Researcher: How does a nanobody grip a helical surface where acidic side chains sit beside hydrophobic ones? The charges need water or polar partners, while the nonpolar groups favor burial. The target is an Hpt domain-containing protein.

Target sequence: MRNEQNSKIIDYSSALERVGGDESFLKELIDLYIEDFGEKFVQLQKAVEQENLDQVKEIGHSLKGSSGNLSLPSLQEASYQMEMAGKEKNIEKAKKALTLLDQEFRQLNEFLLKNN

Starting nanobody: DVQLVESGGGLVNPGGSLRLSCAASGRTSSIMAMGWFRQAPGKEREFVVAIGRRGFTYDAVSLEGRFTISRDNAKNTVYLQINSLRPEDTAVYYCASLRKGLYYYIGYPEYYDYWGQGTLVTVSS

Predicted complex (target, then binder):
């Protein structure tokens, strides 16, 4: 059983290294990610409601990639679970992954607000 | 700073329609989203609909799609189309803007930095 307190919200040193140490640019990329995630999460909610498991897989895959590019380990893992739910055609797993994505995204935003 | 000016309110009959406008000026490049809120007499201000800078729209589920937001980027203006008006839609409608970094909070009025003065919509009963 994983200890949720040890999960990384953002590996900031890794994310900063990927942008060559440019903190201002990193903040811009994080803002773009948050905007994109918000839009895709609405699409995921609809896909899960409609049991459109191909779309669940595609959106999960996309979020997994963008989460990895910004070194967001917990969101990357949650996105992977959503992608797998779609691949496995498992709607109950997709509903669980949707809840996990929501929880991890909230944690990221609360972290960013406190450290702003 | 950002300045917001609403227009288009008035008295309408039930079943009617109105289009509200909100023109933004000032430091508009800092705006992440524009939202419409409303406040009925004796009630708290509530979220109606918002549009992000990329054009994605967010609406309150309880309003059943009767409220549509659109934007004219060239004019820095957002519009609220209100259809099938009901007496319970009577309220002061406010335009507000959300700055960078707060996109997650798009449905929460306490996170909006700039507000217009409001425009009254009255639906006869």
């Amino acid at each position: 059983m994983r200890n949720e307190q040890n999960s990384k919200i953002i590996d900031y040193s890794s994310a900063l290294e990927r942008v060559g140490g440019d903190e201002s640019f990193l903040k811009e990329l994080i803002d773009l990610y948050i905007e994109d995630f918000g839009e895709k999460f609405v699409q995921l909610q609809k896909a899960v409601e409609q049991e459109n498991l191909d779309q669940v897989k595609e959106i999960g895959h996309s979020l997994k990639g963008s989460s990895g590019n910004l070194s967001l380990p917990s969101l990357q893992e949650a996105s992977y679970q959503m992608e797998m739910a779609g691949k496995e055609k498992n709607i109950e797993k997709a509903k669980k992954a949707l809840t996990l994505l929501d929880q991890e995204f909230r944690q990221l935003n609360e972290f960013l607000l406190k450290n702003n | 700073d950002v300045q917001l000016v609403e227009s288009g309110g008035g008295l309408v009959n039930p079943g009617g329609s109105l289009r509200l406008s909100c023109a933004a000026s000032g430091r508009t490049s800092s705006i992440m989203a524009m939202g419409w809120f409303r406040q009925a007499p004796g009630k708290e201000r509530e979220f109606v609909v918002a549009i992000g800078r990329r054009g994605f729209t967010y609406d309150a589920v309880s309003l059943e799609g009767r409220f549509t937001i659109s934007r004219d980027n060239a004019k820095n203006t957002v519009y609220l189309q209100i259809n099938s008006l009901r007496p319970e839609d009577t309220a002061v409608y406010y335009c507000a803007s959300l700055r960078k970094g707060l996109y997650y909070y798009i449905g929460y009025p306490e996170y909006y930095d700039y507000w217009g003065q409001g425009t009254l919509v009255t639906v006869s009963s």

Modeller: All structures and binding outcomes here are computed predictions, not assay results. Numbering is sequential along each chain, with no antibody scheme, and residues are the binder's unless I call them the target's.

Initially, M32 in CDR1 rests on target D31. In CDR2, R53 forms a salt bridge with target E35, R54 pairs with target D36 and E39, and F56 and Y58 meet target V42. In CDR3, Y103 lies against target E35, Y104 against target F105, R106 and N109, and Y105 against target L113.

Researcher: Call the best design so far the incumbent. In the first step, does M32Y with P109A improve its affinity?

Modeller: No, predicted affinity drops sharply. M32 lay against target D31, P109 in CDR3 had no stable contact, and the variant has no reliable pose. A rigid ring may fit worse than flexible methionine, or removing proline may loosen the loop.

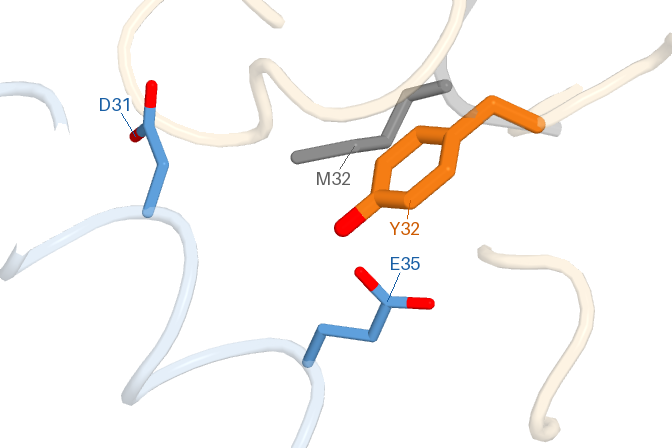
M32Y near target D31 and E35, with the old side chain gray, the new one orange and target residues blue. In every panel, a dashed line is a polar contact in that particular model; the description keeps to bonds found in a majority of the models.

Researcher: Which way does binding move with R54N, Y58Q, Y103R and Y104T?

Modeller: Steeply downward in the prediction. R54's salt bridges go, along with the rings covering target V42, E35 and F105, and no convincing complex emerges. The damage cannot be assigned to any one replacement.

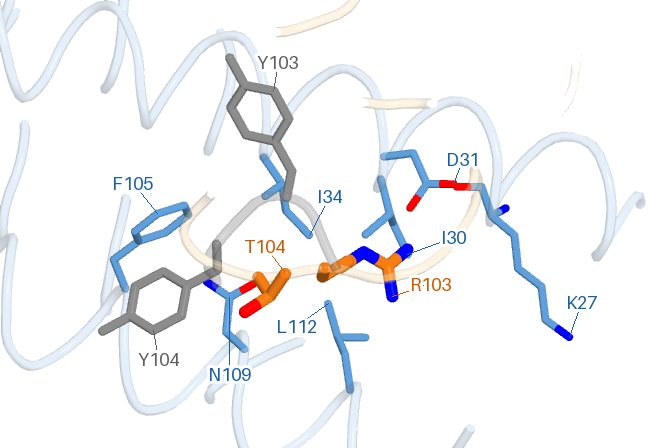
Y103R and Y104T overlaid on the earlier pose, near target I30, D31, I34, F105 and N109.

Researcher: Do R53V, R99P, Y104R and D113K cost us anything?

Modeller: Yes, much of the predicted binding, and the pose becomes uncertain. Valine cannot keep R53's salt bridge to target E35, and arginine at 104 would bring positive charge near target R106. R99 and D113 had no lasting contacts, though replacing them might reshape CDR3.

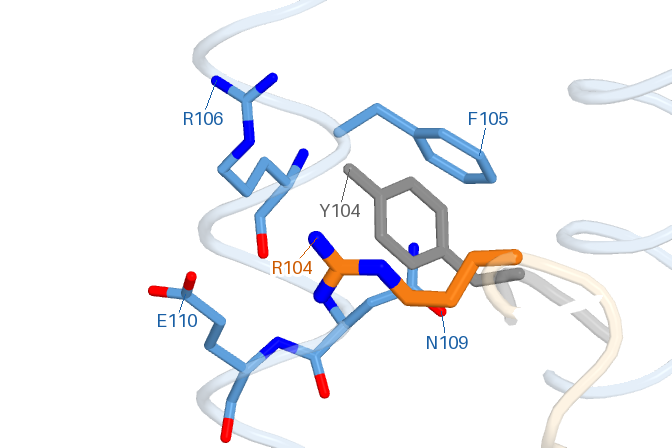
Y104R overlaid on the earlier pose, near target F105, R106, N109 and E110.

Researcher: Is the variant with R54T, F56W, Y104W and Y111G stronger than the incumbent?

Modeller: No, it is predicted to be far weaker, with no dependable placement. Threonine removes R54's charge, and tryptophans may be too bulky where F56 met target E39 and V42 and Y104 met target F105. Y111 only grazed target L113.

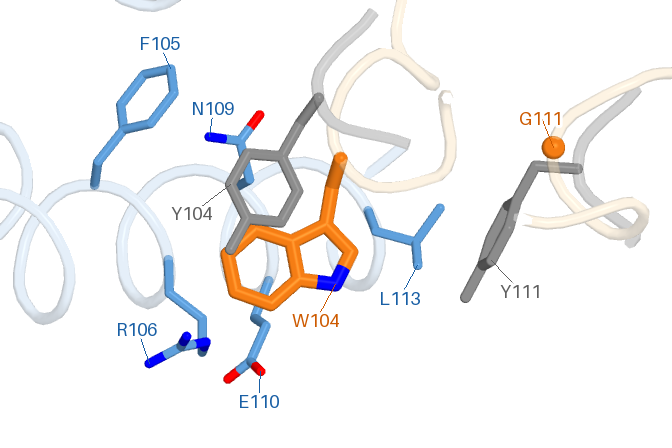
Y104W and Y111G overlaid on the earlier pose, near target F105, R106, N109 and L113.

Researcher: Does affinity improve with F56T, L102Y, Y103W and Y104D?

Modeller: No, modelled affinity falls heavily, leaving no clear binding mode. Small polar groups replace the rings on target V42 and F105, plausibly sacrificing packing. Meanwhile, larger side chains replace L102, at the edge of target L113, and Y103, on target E35.

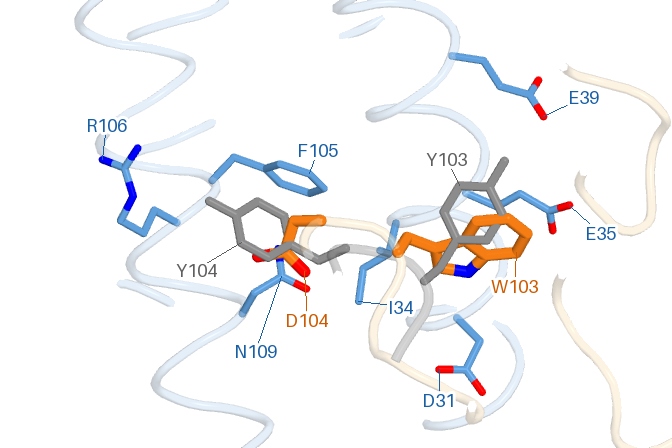
Y104D and Y103W overlaid on the earlier pose, near target E35, F105, R106 and N109.

Researcher: What is the direction for L98I, K100R, L102G and Y104P?

Modeller: Downward: predicted binding deteriorates. In a shifted pose, R100 turns a faint contact with target D31 into a salt bridge. But P104 keeps only target F105, and Y105 leaves target L113. G102 just brushes target N109, and position 98 stays unengaged. The added salt bridge apparently cannot offset the lost packing.

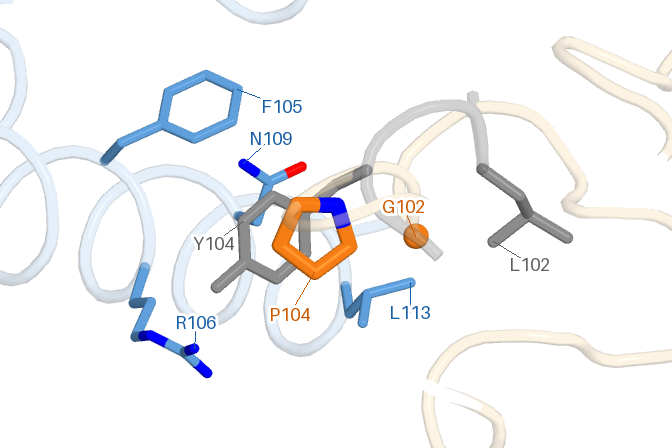
Y104P and L102G near target F105, R106, N109 and L113.

Researcher: Is there a cost to R54Q with L102M?

Modeller: Yes, a large predicted loss, with no trustworthy pose. Neutral glutamine cannot reproduce R54's salt bridges to target D36 and E39. L102 hardly reached target L113, so I suspect position 54, although this step doesn't isolate it.

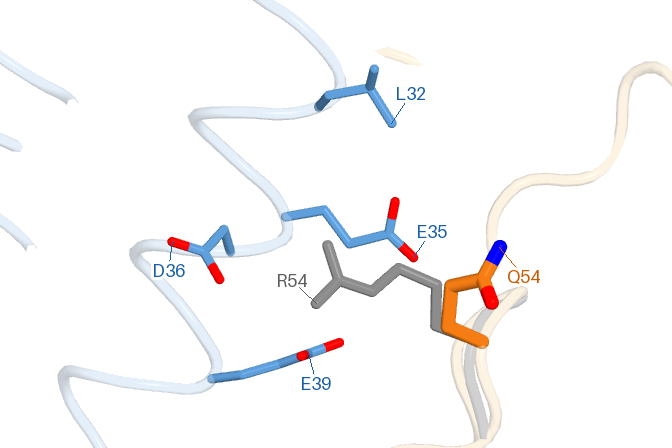
R54Q overlaid on the earlier pose, near target L32, E35, D36 and E39.

Researcher: Do R53K, F56L, Y104L and Y111V make a stronger binder?

Modeller: No, a much weaker one by prediction, which finds no settled position. Leucines remain hydrophobic but lack the flat faces that met target V42 and F105, so shape may matter. R53's pairing with target E35 and Y111's marginal contact with target L113 are also at stake.

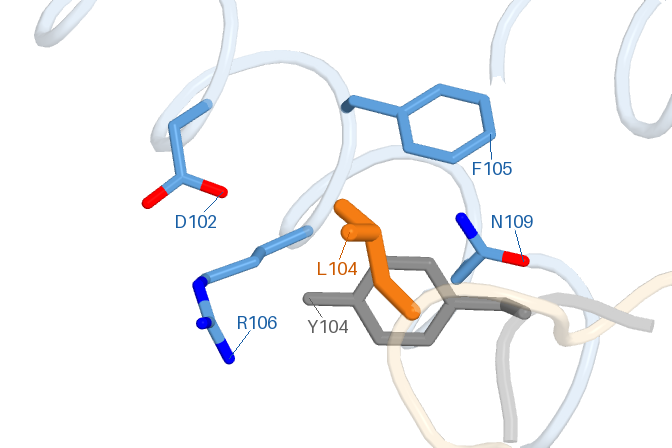
Y104L near target D102, F105, R106 and N109.

Researcher: Does R53K with Y105R raise affinity?

Modeller: No, computed affinity drops greatly, and the starting design remains the incumbent. The variant cannot be placed reliably. Lysine keeps the charge facing target E35 but changes the hydrogen-bonding geometry, while arginine probably suits target L113 less well than tyrosine did.

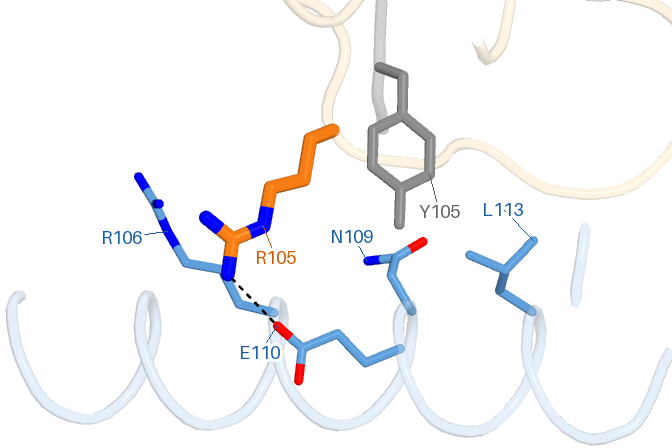
Y105R near target R106, N109, E110 and L113.

Researcher: Where does binding go with G101L, Y104F, Y108E and Y111R?

Modeller: Upward: predicted binding improves, and all these replacements enter the incumbent. F104 holds target F105 and R106 but loses target N109. Position 101's light touch moves from target D31 to E35, while E108 and R111 make no persistent contact.

As the pose shifts, Y105 leaves target L113, and Y103 trades target E35 for F37, G38 and F41. That more aromatic setting may explain the gain, but no single replacement can be credited.

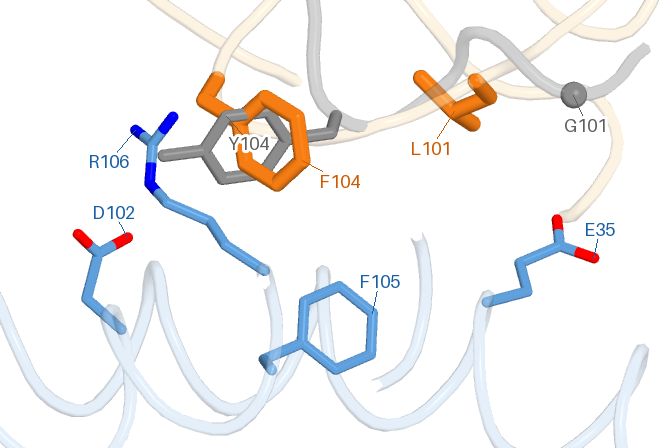
Y104F and G101L near target E35, D102, F105 and R106, with the old binder overlaid on the new pose.

Researcher: Do R54Y and L101F cost this incumbent anything?

Modeller: Yes, predicted binding suffers badly. Y54 lies on target D31, L32 and E35, without arginine's salt bridges, and F101 presses more fully on target E35. The binder shifts, gaining backbone hydrogen bonds to target E35 but taking F56 off target V42 and Q43. Accommodating the new rings may displace useful packing.

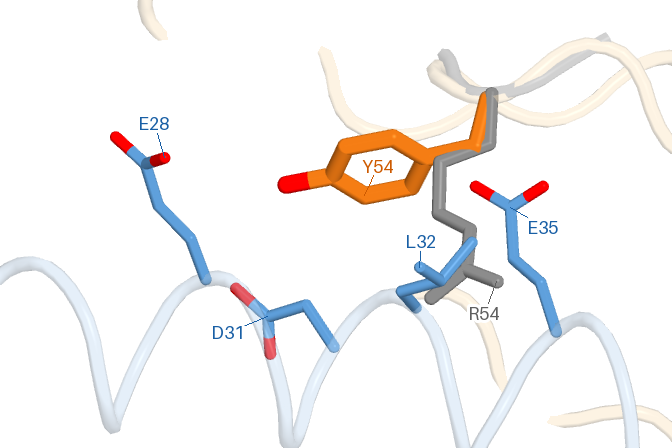
R54Y near target E28, D31, L32 and E35, with the old binder overlaid on the new pose.

Researcher: Is the variant with R53K, Y58W, Y103N and F104Y stronger?

Modeller: No, it is expected to be far weaker, and its pose is unresolved. Y103 sat among target F37, G38, F41 and F105 and hydrogen-bonded to target D102, a span asparagine probably cannot cover. The other replacements alter partners of target E35, V42 and R106, so blame is uncertain.

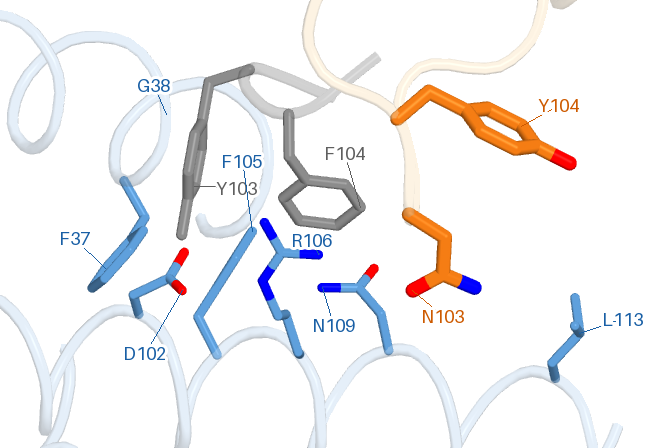
Y103N and F104Y overlaid on the earlier pose, near target F37, G38, D102, F105 and R106.

Researcher: Does L102G with F104P improve affinity?

Modeller: No, predicted affinity drops. G102 loses leucine's contact with target F105, and P104 meets target F41 and F105 but not R106. In the altered pose, Y103 leaves target F37, F41 and D102. New contacts, including a K100 salt bridge to target D31, seem insufficient. Glycine and proline may distort the loop.

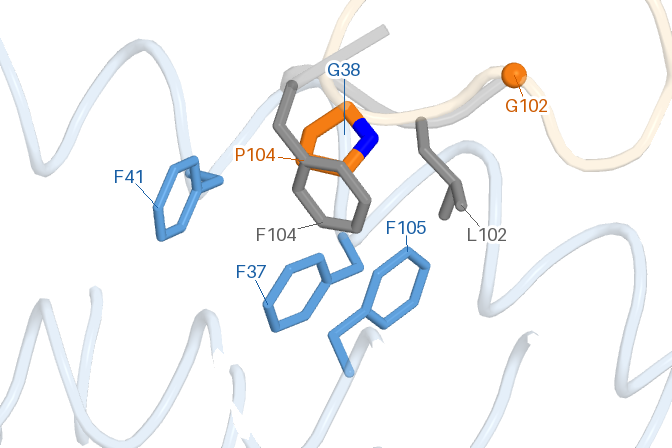
F104P and L102G near target F37, G38, F41 and F105, with the old binder overlaid on the new pose.

Researcher: Which way do K100I and Y103F take binding?

Modeller: Sharply downward, as modelled, with no credible pose. Phenylalanine keeps Y103's ring but lacks the hydroxyl available to bond with target D102. K100 only skimmed target L113, yet its charge may also matter near this acidic surface.

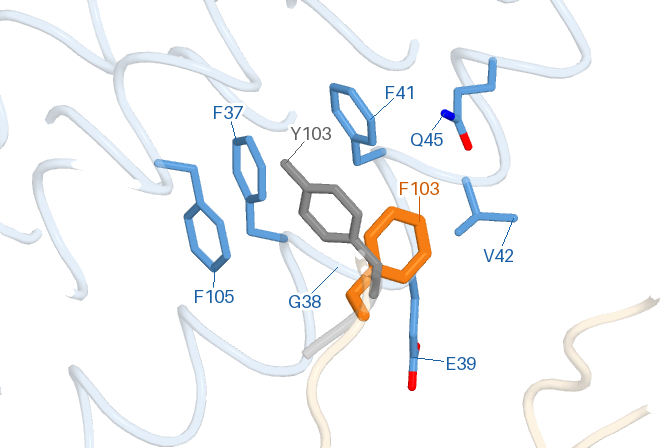
Y103F overlaid on the earlier pose, near target F37, G38, F41 and F105.

Researcher: Does R54I with F104Y cost any binding?

Modeller: No, it gains predicted binding and becomes the incumbent. I54 gives up the salt bridges, nestles against target L32, E35 and D36, and makes a backbone hydrogen bond to target E35, as R53 and G55 now do. Restored Y104 hydrogen-bonds to target D102 and regains target N109. These gains may outweigh Y58 leaving target V42 and Y103 leaving target F37 as the pose moves, though neither replacement is tested alone.

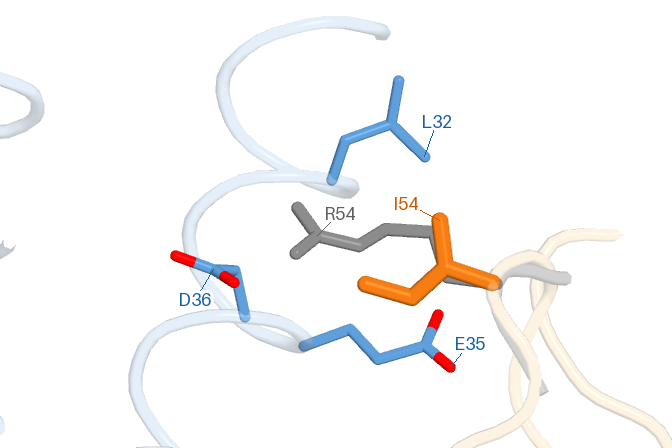
R54I near target L32, E35 and D36, with the old binder overlaid on the new pose.

Researcher: Which design is best overall?

Modeller: This incumbent, carrying R54I, G101L, Y108E and Y111R. It is predicted to bind far better than the start, with moderate confidence in its interface.

Final sequence: DVQLVESGGGLVNPGGSLRLSCAASGRTSSIMAMGWFRQAPGKEREFVVAIGRIGFTYDAVSLEGRFTISRDNAKNTVYLQINSLRPEDTAVYYCASLRKLLYYYIGEPERYDYWGQGTLVTVSS

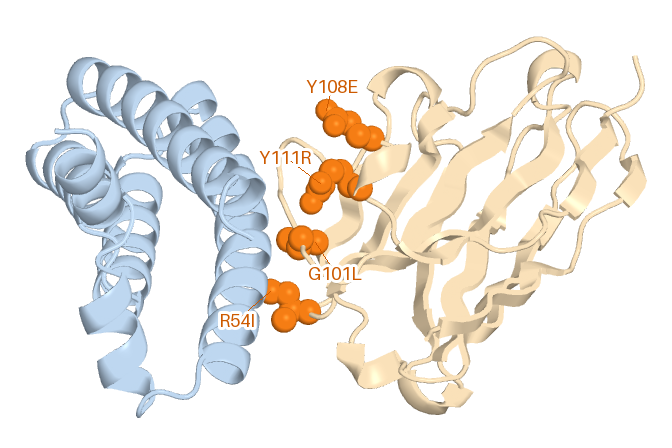
The final complex, with the target pale blue, the binder pale orange and side chains differing from the start as orange spheres.

Researcher: What does this target want from a binder?

Modeller: The predictions favor close packing combined with hydrogen bonds. In CDR2, positions 53 to 56 make backbone hydrogen bonds to target E35, R53 pairs with target E28, and aromatic F56 covers target G38, E39 and V42. Position 54 need not be charged: branched, nonpolar isoleucine is accepted, whereas asparagine, threonine, glutamine and tyrosine appear only in losing combinations.

In CDR3, they favor tyrosine at 103 and tyrosine or phenylalanine at 104 against target F105. Around these, L101 meets target I34, L102 and Y105 cover target L113, and K100 hydrogen-bonds to target L112 and N116.

They disfavor replacing R53 or F56, putting tryptophan or nonaromatic residues at 104, and combining glycine at 102 with proline at 104. Every step combines replacements, so these preferences remain inferences.